Fitting a helical minibinder to an integron cassette protein

A lone cysteine sits on a strand of our target, an integron cassette protein from Pseudomonadota containing a VCH-CASS1 chain domain. Valines and aromatic residues accompany it, and neighbouring helices add both nonpolar and charged side chains to the site. Every structure and outcome here is computed rather than measured.

The target sequence: MARNLSTDADIDAYIAKVIQEAHHHAQWVAQIIQPLSDEVRNKLNLSPDTVEVYERNGNLARTCWVTLSGNRYVFTYDYGGRKIDLKERTLRGRLIHSFDNNTPTATIAAVVAQL

The starting binder, 71 residues with three helices: SPLSDEEYFLLYFLYRLVVRADARRARRAGGSRRARRRARVFRFFLATAETGDRRAFREFLRAFSEFFRDN

Structure prediction before any mutation:
């Protein structure tokens, strides 16, 4: 059943509930979803910056491509390492940082600030 | 079947990149293609989060891509 969320408060409350559930579904990286996304969002200018997602070889998307101020970056889930990798330009690019639940919020902020 | 860890990560991560970008800019652009596309992203985000359905997730990804493509 579709929900009719009509106020910012209702939307915020529902999103908070959904994020609580992330700890059950993406446990290895659940604690960094919010701070990482918040830092990237704060740097992102919807025009001209971009965010793109791709399927690979018929599989569901594991890769998020972000262009920030003309520079292209990749966020990809490293299943074997149970972490999120941030790389320059391509999936084979220079590893900038790997994020997991042990990554301090200050480290996330510092890494994203240099993008 | 329920979504994988990486699918849930992308669902939450990608949605958070869009949802707070521009409450004021969204109001200014009322009725715009971008505002309508953001609403579609939110609708499929909710459907996916409520059901864990992979078909809904595919629709979320499609709506998300459309949101950014025409800027």
């Amino acid at each position: 059943m579709a929900r009719n969320l009509s106020t910012d408060a209702d939307i915020d409350a529902y999103i908070a509930k959904v994020i609580q559930e992330a700890h059950h579904h993406a446990q290895w990286v659940a604690q960094i979803i919010q701070p990482l996304s918040d830092e990237v969002r704060n740097k992102l200018n919807l025009s001209p910056d971009t965010v793109e997602v791709y399927e690979r070889n018929g599989n569901l998307a594991r890769t998020c491509w972000v262009t920030l101020s003309g520079n292209r970056y990749v966020f990809t889930y490293d299943y074997g390492g149970r972490k999120i990798d941030l790389k320059e330009r391509t999936l084979r690019g220079r590893l900038i940082h790997s994020f997991d639940n042990n990554t301090p919020t200050a480290t996330i902020a510092a890494v994203v600030a240099q993008l | 079947s329920p979504l994988s860890d990486e699918e849930y990560f992308l669902l939450y991560f990608l949605y958070r990149l869009v949802v707070r970008a521009d409450a004021r800019r969204a109001r200014r652009a009322g009725g715009s293609r971008r505002a309508r596309r953001r609403a579609r992203v939110f609708r499929f985000f909710l459907a996916t989060a409520e059901t864990g359905d992979r078909r809904a997730f595919r629709e979320f990804l499609r709506a998300f891509s459309e949101f950014f493509r025409d800027n």

Mutations always belong to the binder. Each trial is built on the best design so far, the current lead, and judged against it.

Is a variant with p.Arg25Ala and p.Ala56Arg likely to gain or lose affinity? Result: likely neither, as predicted affinity holds. In helix 1, Ala25 rests against the target's Leu46, which the arginine only grazed. Position 56 in helix 3 makes no lasting contact either way. The starting design remains the current lead.

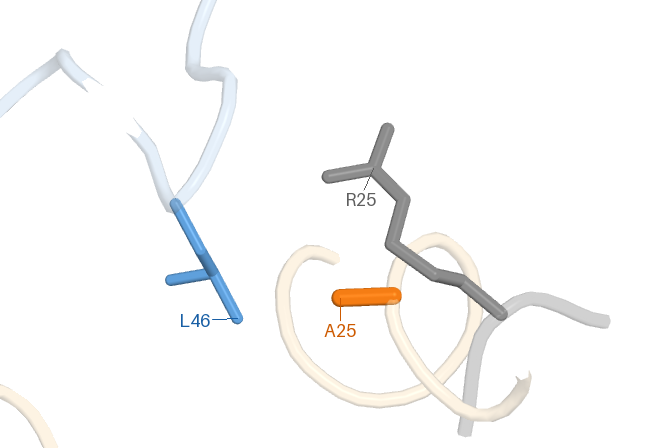
The p.Arg25Ala site beside target Leu46, with the old side chain gray, the new one orange and the target blue. Throughout, dashed lines are the polar contacts of just the one model drawn; the description keeps to bonds found in a majority of the models.

Do p.Arg38Lys and p.Leu46Arg, both in helix 2, help or harm binding? Result: neither, really, by prediction, so they are not kept. Position 38 stays out of the interface. Arg46 loses the target's Leu5 but still meets its Tyr14, perhaps because arginine's hydrocarbon stem can partly stand in for leucine.

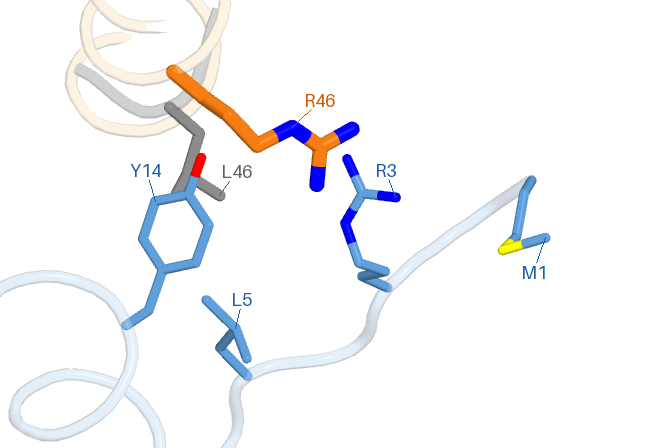
The p.Leu46Arg site with target Met1, Arg3, Leu5 and Tyr14.

Does pairing p.Asp5Tyr with p.Phe13Tyr weaken or strengthen binding? Result: it weakens predicted binding, and the pair is dropped. In helix 1, Asp5 touched the target's Ala26, while Phe13 nestled among its Leu36, Ser37 and Phe75. An added hydroxyl may be hard to bury there, but the variant cannot be placed reliably, and either mutation could be responsible.

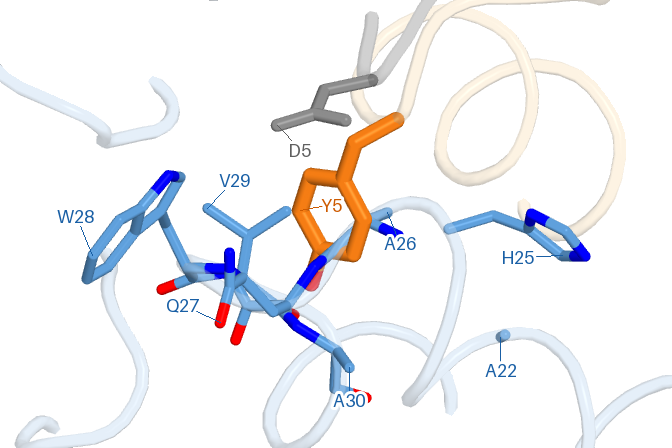
The p.Asp5Tyr mutation laid onto the earlier pose, near target His25, Ala26 and Val29.

Following p.Tyr12Leu and p.Arg58Met, how does the binder compare with the current lead? Result: it is predicted to bind better. In helix 1, Leu12 keeps the target's Ala22 and Ile33 and exchanges Val18 for His23. In helix 3, Met58 gives up a salt bridge to target Glu55 and leans on Leu60. Snugger nonpolar packing may explain the gain, though neither mutation can be credited alone. Both enter the current lead.

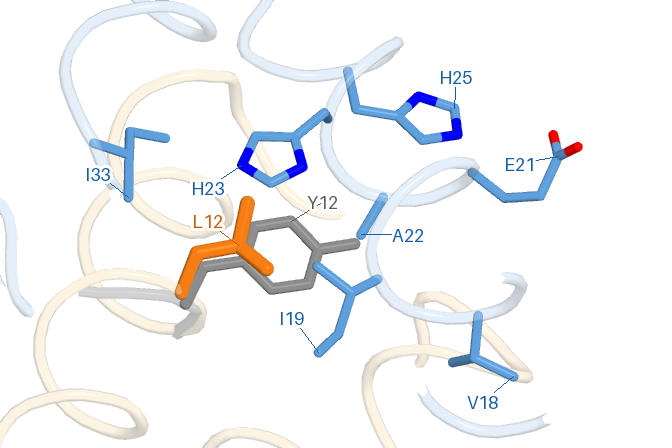
The p.Tyr12Leu site with target Val18, Ala22, His23 and Ile33.

Would you expect p.Glu6Tyr with p.Leu61Arg to loosen the binder's hold? Result: yes, the modelled hold loosens sharply, and neither is kept. Glu6 in helix 1 lay against the target's Arg62 and Tyr77 and hydrogen-bonded to Tyr79, while Leu61 in helix 3 covered its Val53. No dependable arrangement emerges, but a charge against that valine is plausibly costly.

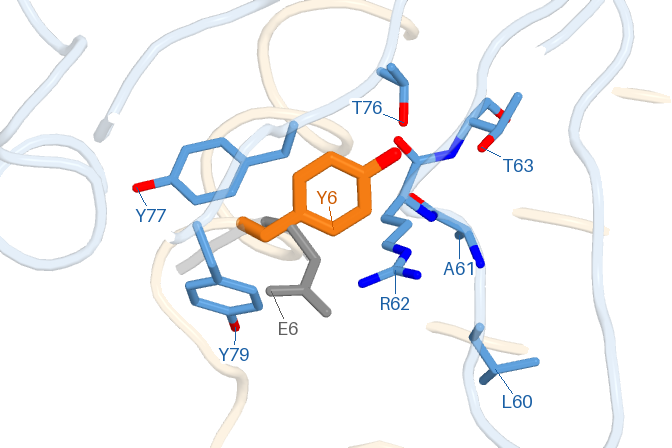
The p.Glu6Tyr mutation laid onto the earlier pose, near target Arg62, Tyr77 and Tyr79.

Is affinity likely to rise or fall with p.Tyr8Ile and p.Glu50Leu? Result: it is predicted to fall steeply, so the current lead stands. Tyr8 in helix 1 touched the target's Ala22 and His25, and Glu50 in helix 2 hydrogen-bonded to its Tyr14. Leucine cannot make that bond and isoleucine lacks the broad ring. Either loss might matter, though the variant's placement is uncertain.

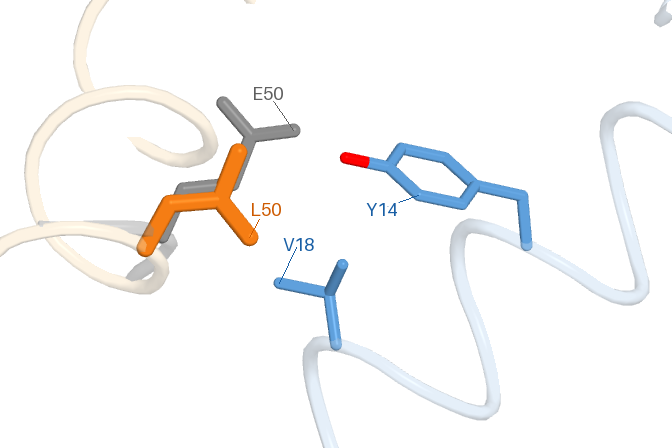
The p.Glu50Leu mutation laid onto the earlier pose, near target Tyr14 and Val18.

Plainly, do p.Phe42Met and p.Phe45Met help or harm? Result: they harm predicted binding badly and are discarded. These helix 2 rings covered the target's Ile15 and Ile19, respectively. Methionine is also nonpolar, so the absence of a convincing complex suggests that a flat, rigid shape matters at one or both positions.

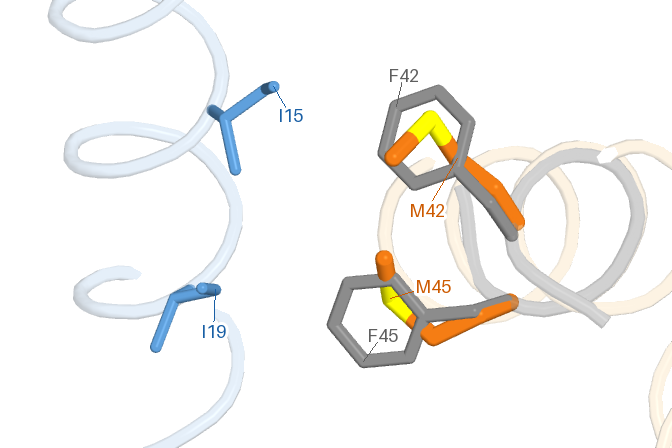
The p.Phe42Met and p.Phe45Met mutations laid onto the earlier pose, near target Ile15 and Ile19.

Do p.Leu14Ile and p.Leu61Arg weaken or strengthen binding? Result: they greatly weaken it in the prediction, and neither goes forward. The leucines converged on the target's Val53 from helices 1 and 3, with Leu14 also reaching Cys64, our lone cysteine. The new geometry is unclear. Arg61 has now featured in two large losses, which casts suspicion on it without isolating it.

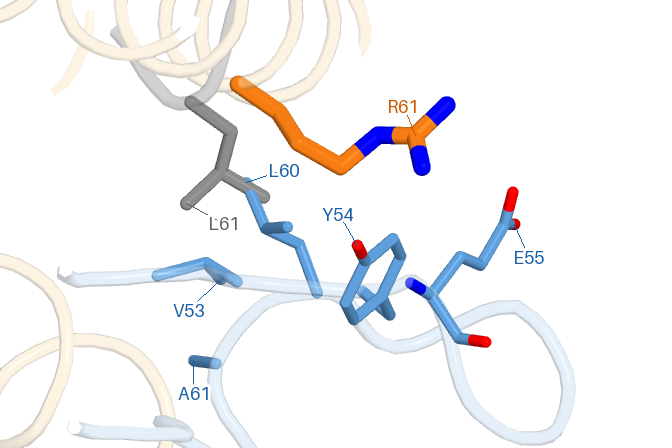
The p.Leu61Arg site with target Val53, Glu55 and Ala61.

After p.Arg16Tyr and p.Arg20Met in helix 1, how does the binder compare? Result: it is predicted to bind far worse, and the current lead stays. Arg16 had a salt bridge to the target's Asp38 and a hydrogen bond to Ser37, while Arg20 sat near the like charge of target Arg41. The pair removes both positive charges, but with no trustworthy structure we cannot say which change hurts.

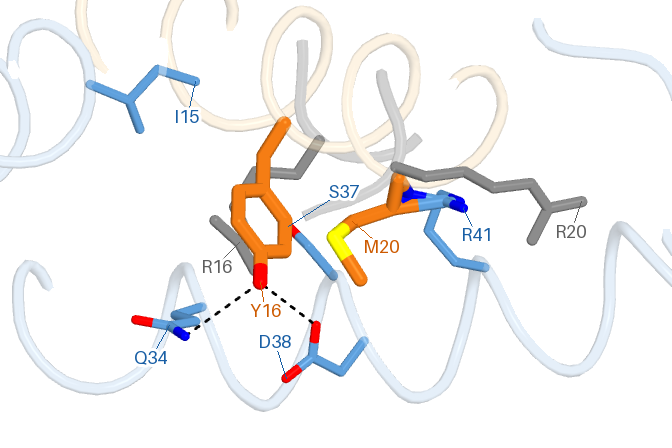
The p.Arg16Tyr and p.Arg20Met sites with target Gln34, Ser37, Asp38 and Arg41.

Should p.Phe9Tyr with p.Leu10His loosen the hold? Result: yes, the computed hold is much looser, and both are set aside. In helix 1, Phe9 fitted among the target's Val29, Ile33 and Ile84, and Leu10 lay along its Arg62. Both replacements add polar groups, which may be costly to strip of water, although no clear binding mode confirms this.

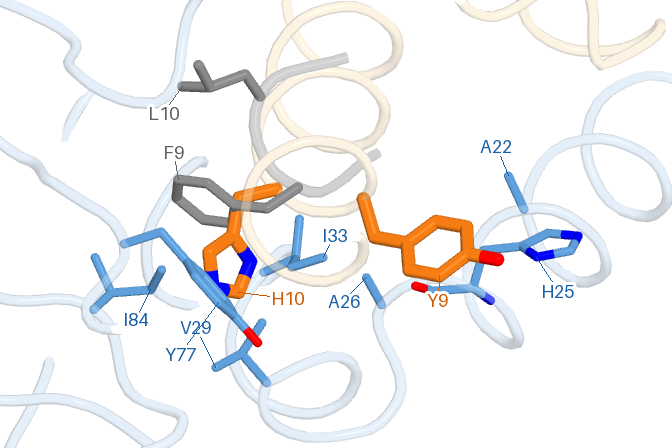
The p.Phe9Tyr and p.Leu10His mutations laid onto the earlier pose, near target Val29, Ile33 and Ile84.

Would p.Phe13His and p.Arg54Ser gain or lose affinity? Result: a large loss is predicted, leaving the current lead unchanged. Phe13 touched the target's Leu36, Ser37, Cys64 and Phe75, whereas Arg54 in helix 3 merely brushed its Leu60. The variant finds no settled position. As with tyrosine earlier, a more polar ring at 13 is the likelier culprit.

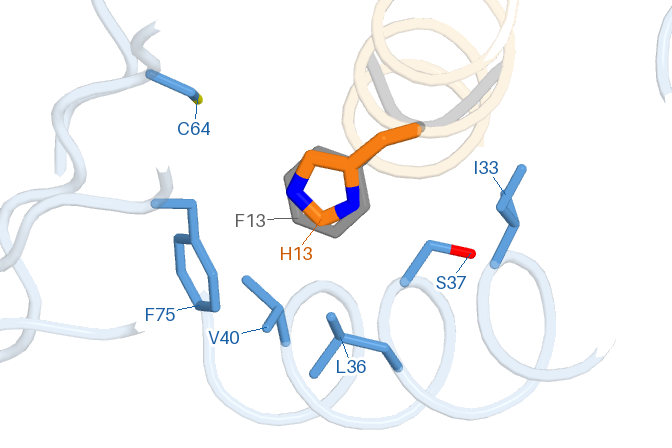
The p.Phe13His mutation laid onto the earlier pose, near target Leu36, Ser37, Cys64 and Phe75.

Does combining p.Tyr8Phe with p.Phe64Thr help or harm? Result: it severely harms modelled binding and is not adopted. Position 8, previously beside the target's Ala22 and His25, loses only a hydroxyl. Position 64 in helix 3 loses the whole ring that covered target Val51 and Val53. That seems the greater sacrifice, though the new contacts cannot be read.

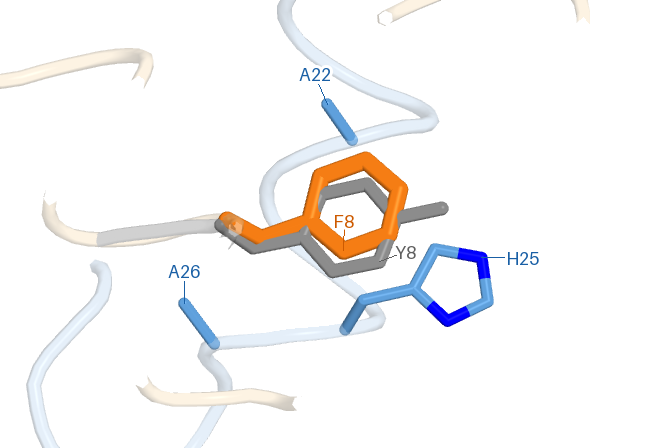
The p.Tyr8Phe mutation laid onto the earlier pose, near target Ala22, His25 and Ala26.

Is binding weakened or strengthened by p.Leu61Ile and p.Phe64Leu? Result: it is predicted to be much weaker, and the pair is dropped. Both original residues met the target's Val53, and Phe64 also met Val51. The replacements remain hydrophobic yet yield no reliable fit, suggesting that this strand is sensitive to side-chain size or branching.

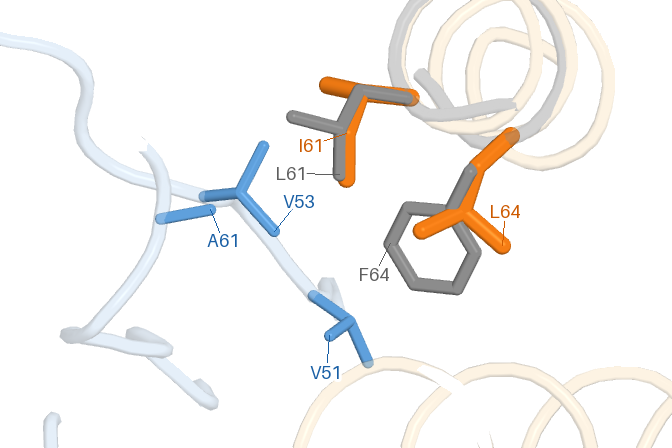
The p.Leu61Ile and p.Phe64Leu mutations laid onto the earlier pose, near target Val51, Val53 and Ala61.

With p.Leu17Ile and p.Leu46Ser, how does the binder fare against the current lead? Result: it is predicted to bind worse and does not replace it. Leu17 in helix 1 pressed against the target's Ser37, Val40, Arg41 and Val51, which Ile17 only skims. Binder Leu46 covered target Tyr14 and Val18, whereas serine just reaches Tyr14. Thinner packing at either site could account for the loss.

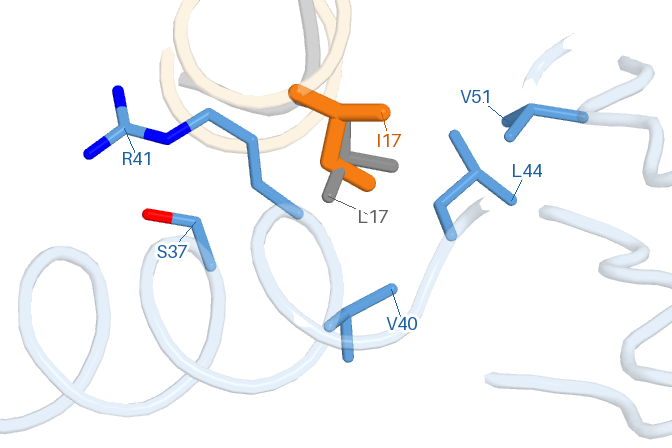
The p.Leu17Ile site with target Ser37, Val40, Arg41, Leu44 and Val51.

Would you expect p.Glu7Ala and p.Leu46Ile to loosen the hold? Result: yes, drastically in the prediction, so neither is retained. Glu7 in helix 1 hardly reached the target's Leu60, and binder Leu46 lay on target Tyr14 and Val18. The variant has no secure placement, and these contacts do not explain so large a loss, especially as arginine at 46 was tolerated in the starting design.

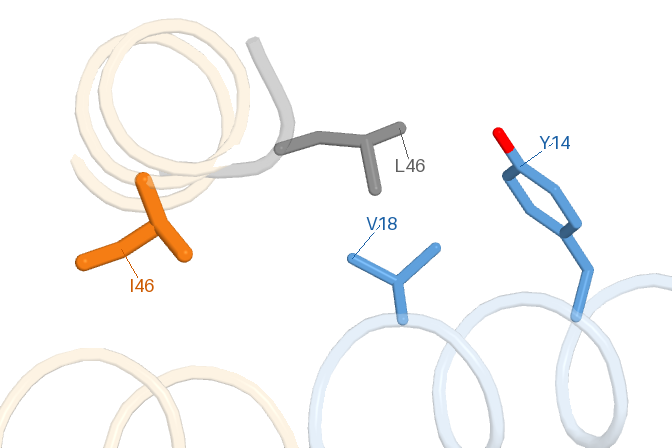
The p.Leu46Ile mutation laid onto the earlier pose, near target Tyr14 and Val18.

Are p.Glu6Ile and p.Tyr8Asn likely to raise or lower affinity? Result: expected affinity drops a long way, and the current lead stands. Isoleucine cannot reproduce Glu6's hydrogen bond to the target's Tyr79, and asparagine offers its Ala22 and His25 less surface than Tyr8 did. With the complex unresolved, both explanations remain tentative.

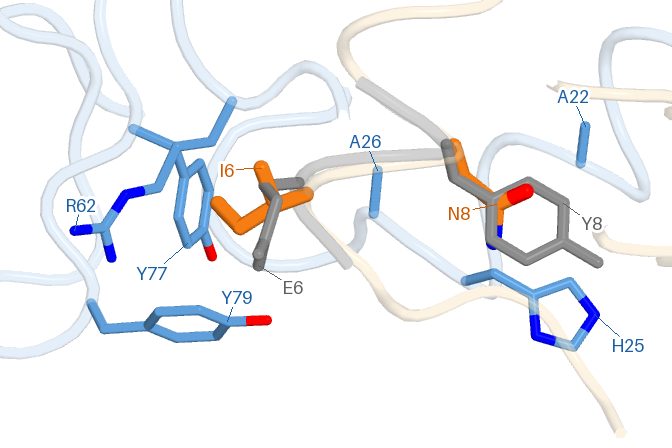
The p.Glu6Ile and p.Tyr8Asn mutations laid onto the earlier pose, near target Ala22, His25, Arg62 and Tyr79.

Do p.Asp5Pro and p.Arg16Tyr weaken or strengthen binding? Result: they greatly strengthen predicted binding, and both join the current lead. Pro5 keeps aspartate's contact with the target's Tyr77, near the start of helix 1, where proline is usually well tolerated. Tyr16 gives up the salt bridge to target Asp38 but hydrogen-bonds to His23 and lies along Ile33, Gln34 and Ser37. Binder Phe13 and Leu17 also gain backbone hydrogen bonds with that serine. Recall that Tyr16 fared badly alongside Met20. The difference could lie in keeping Arg20, adding Pro5, or both.

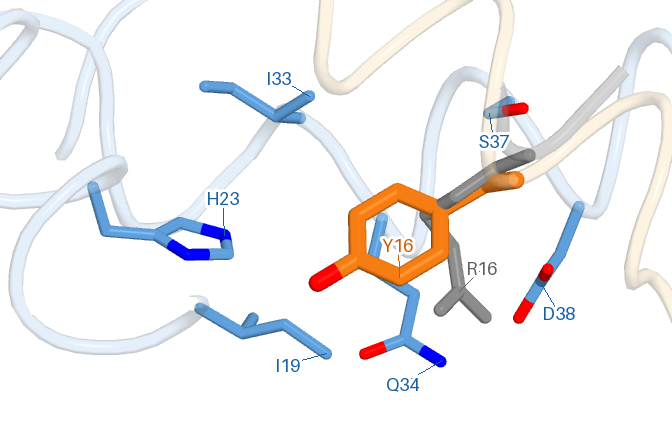
The p.Arg16Tyr site with target His23, Ile33, Gln34, Ser37 and Asp38.

Following p.Phe57Tyr and p.Phe68Met in helix 3, how does the binder compare? Result: it is predicted to bind better and becomes the current lead. Phe57 had no persistent contact, whereas Tyr57 hydrogen-bonds to the backbone of the target's Ala61. Met68 keeps target Leu46 but lets go of Val51, which binder Val18 now touches. The backbone bonds with target Ser37 disappear. A hydroxyl with a ready partner may explain the gain, though the mutations were not tested separately.

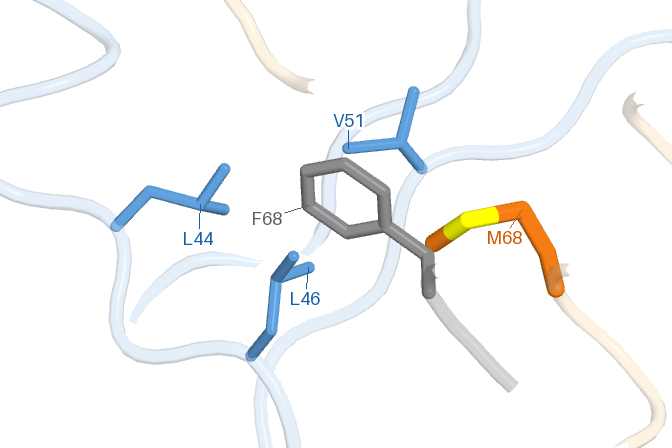
The p.Phe68Met site with target Leu44, Leu46 and Val51.

This design is the best overall and is predicted to bind far better than the start. It carries p.Asp5Pro, p.Tyr12Leu, p.Arg16Tyr, p.Phe57Tyr, p.Arg58Met and p.Phe68Met.

Its sequence: SPLSPEEYFLLLFLYYLVVRADARRARRAGGSRRARRRARVFRFFLATAETGDRRAYMEFLRAFSEFMRDN

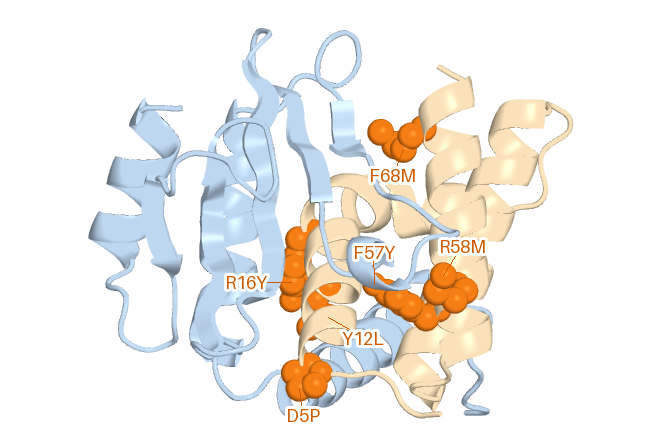
The final complex, with the target pale blue, the binder pale orange and the side chains that differ from the start as orange spheres.

So what does this target want? Bearing in mind that every mutation came with a partner, the predictions favor a closely fitted nonpolar face on helix 1: Phe9 against the target's Ile33 and Ile84, Phe13 against its Cys64 and Phe75, and leucines at 10, 12, 14 and 17. Binder Phe42, Phe45 and Leu46 cover the target helix from Tyr14 to Ile19, while binder Leu61 and Phe64 cover the strand bearing Val51 and Val53.

Around that core, the predictions favor Glu6 and Tyr8 left in place, a proline at 5, a methionine at 58, and polar groups with partners: Tyr16 with the target's His23 and Gln34, Glu50 with its Tyr14, and Tyr57 with its Ala61 backbone. In the final model, binder Arg20 pairs with target Asp38, and arginines at 24, 27 and 28, never varied, meet the acidic patch of Asp8 and Asp12. The predictions argue against more polar rings at 9 and 13, a charge at 61, giving up the rings at 42, 45 and 64, and assuming that isoleucine can stand in for leucine at this interface.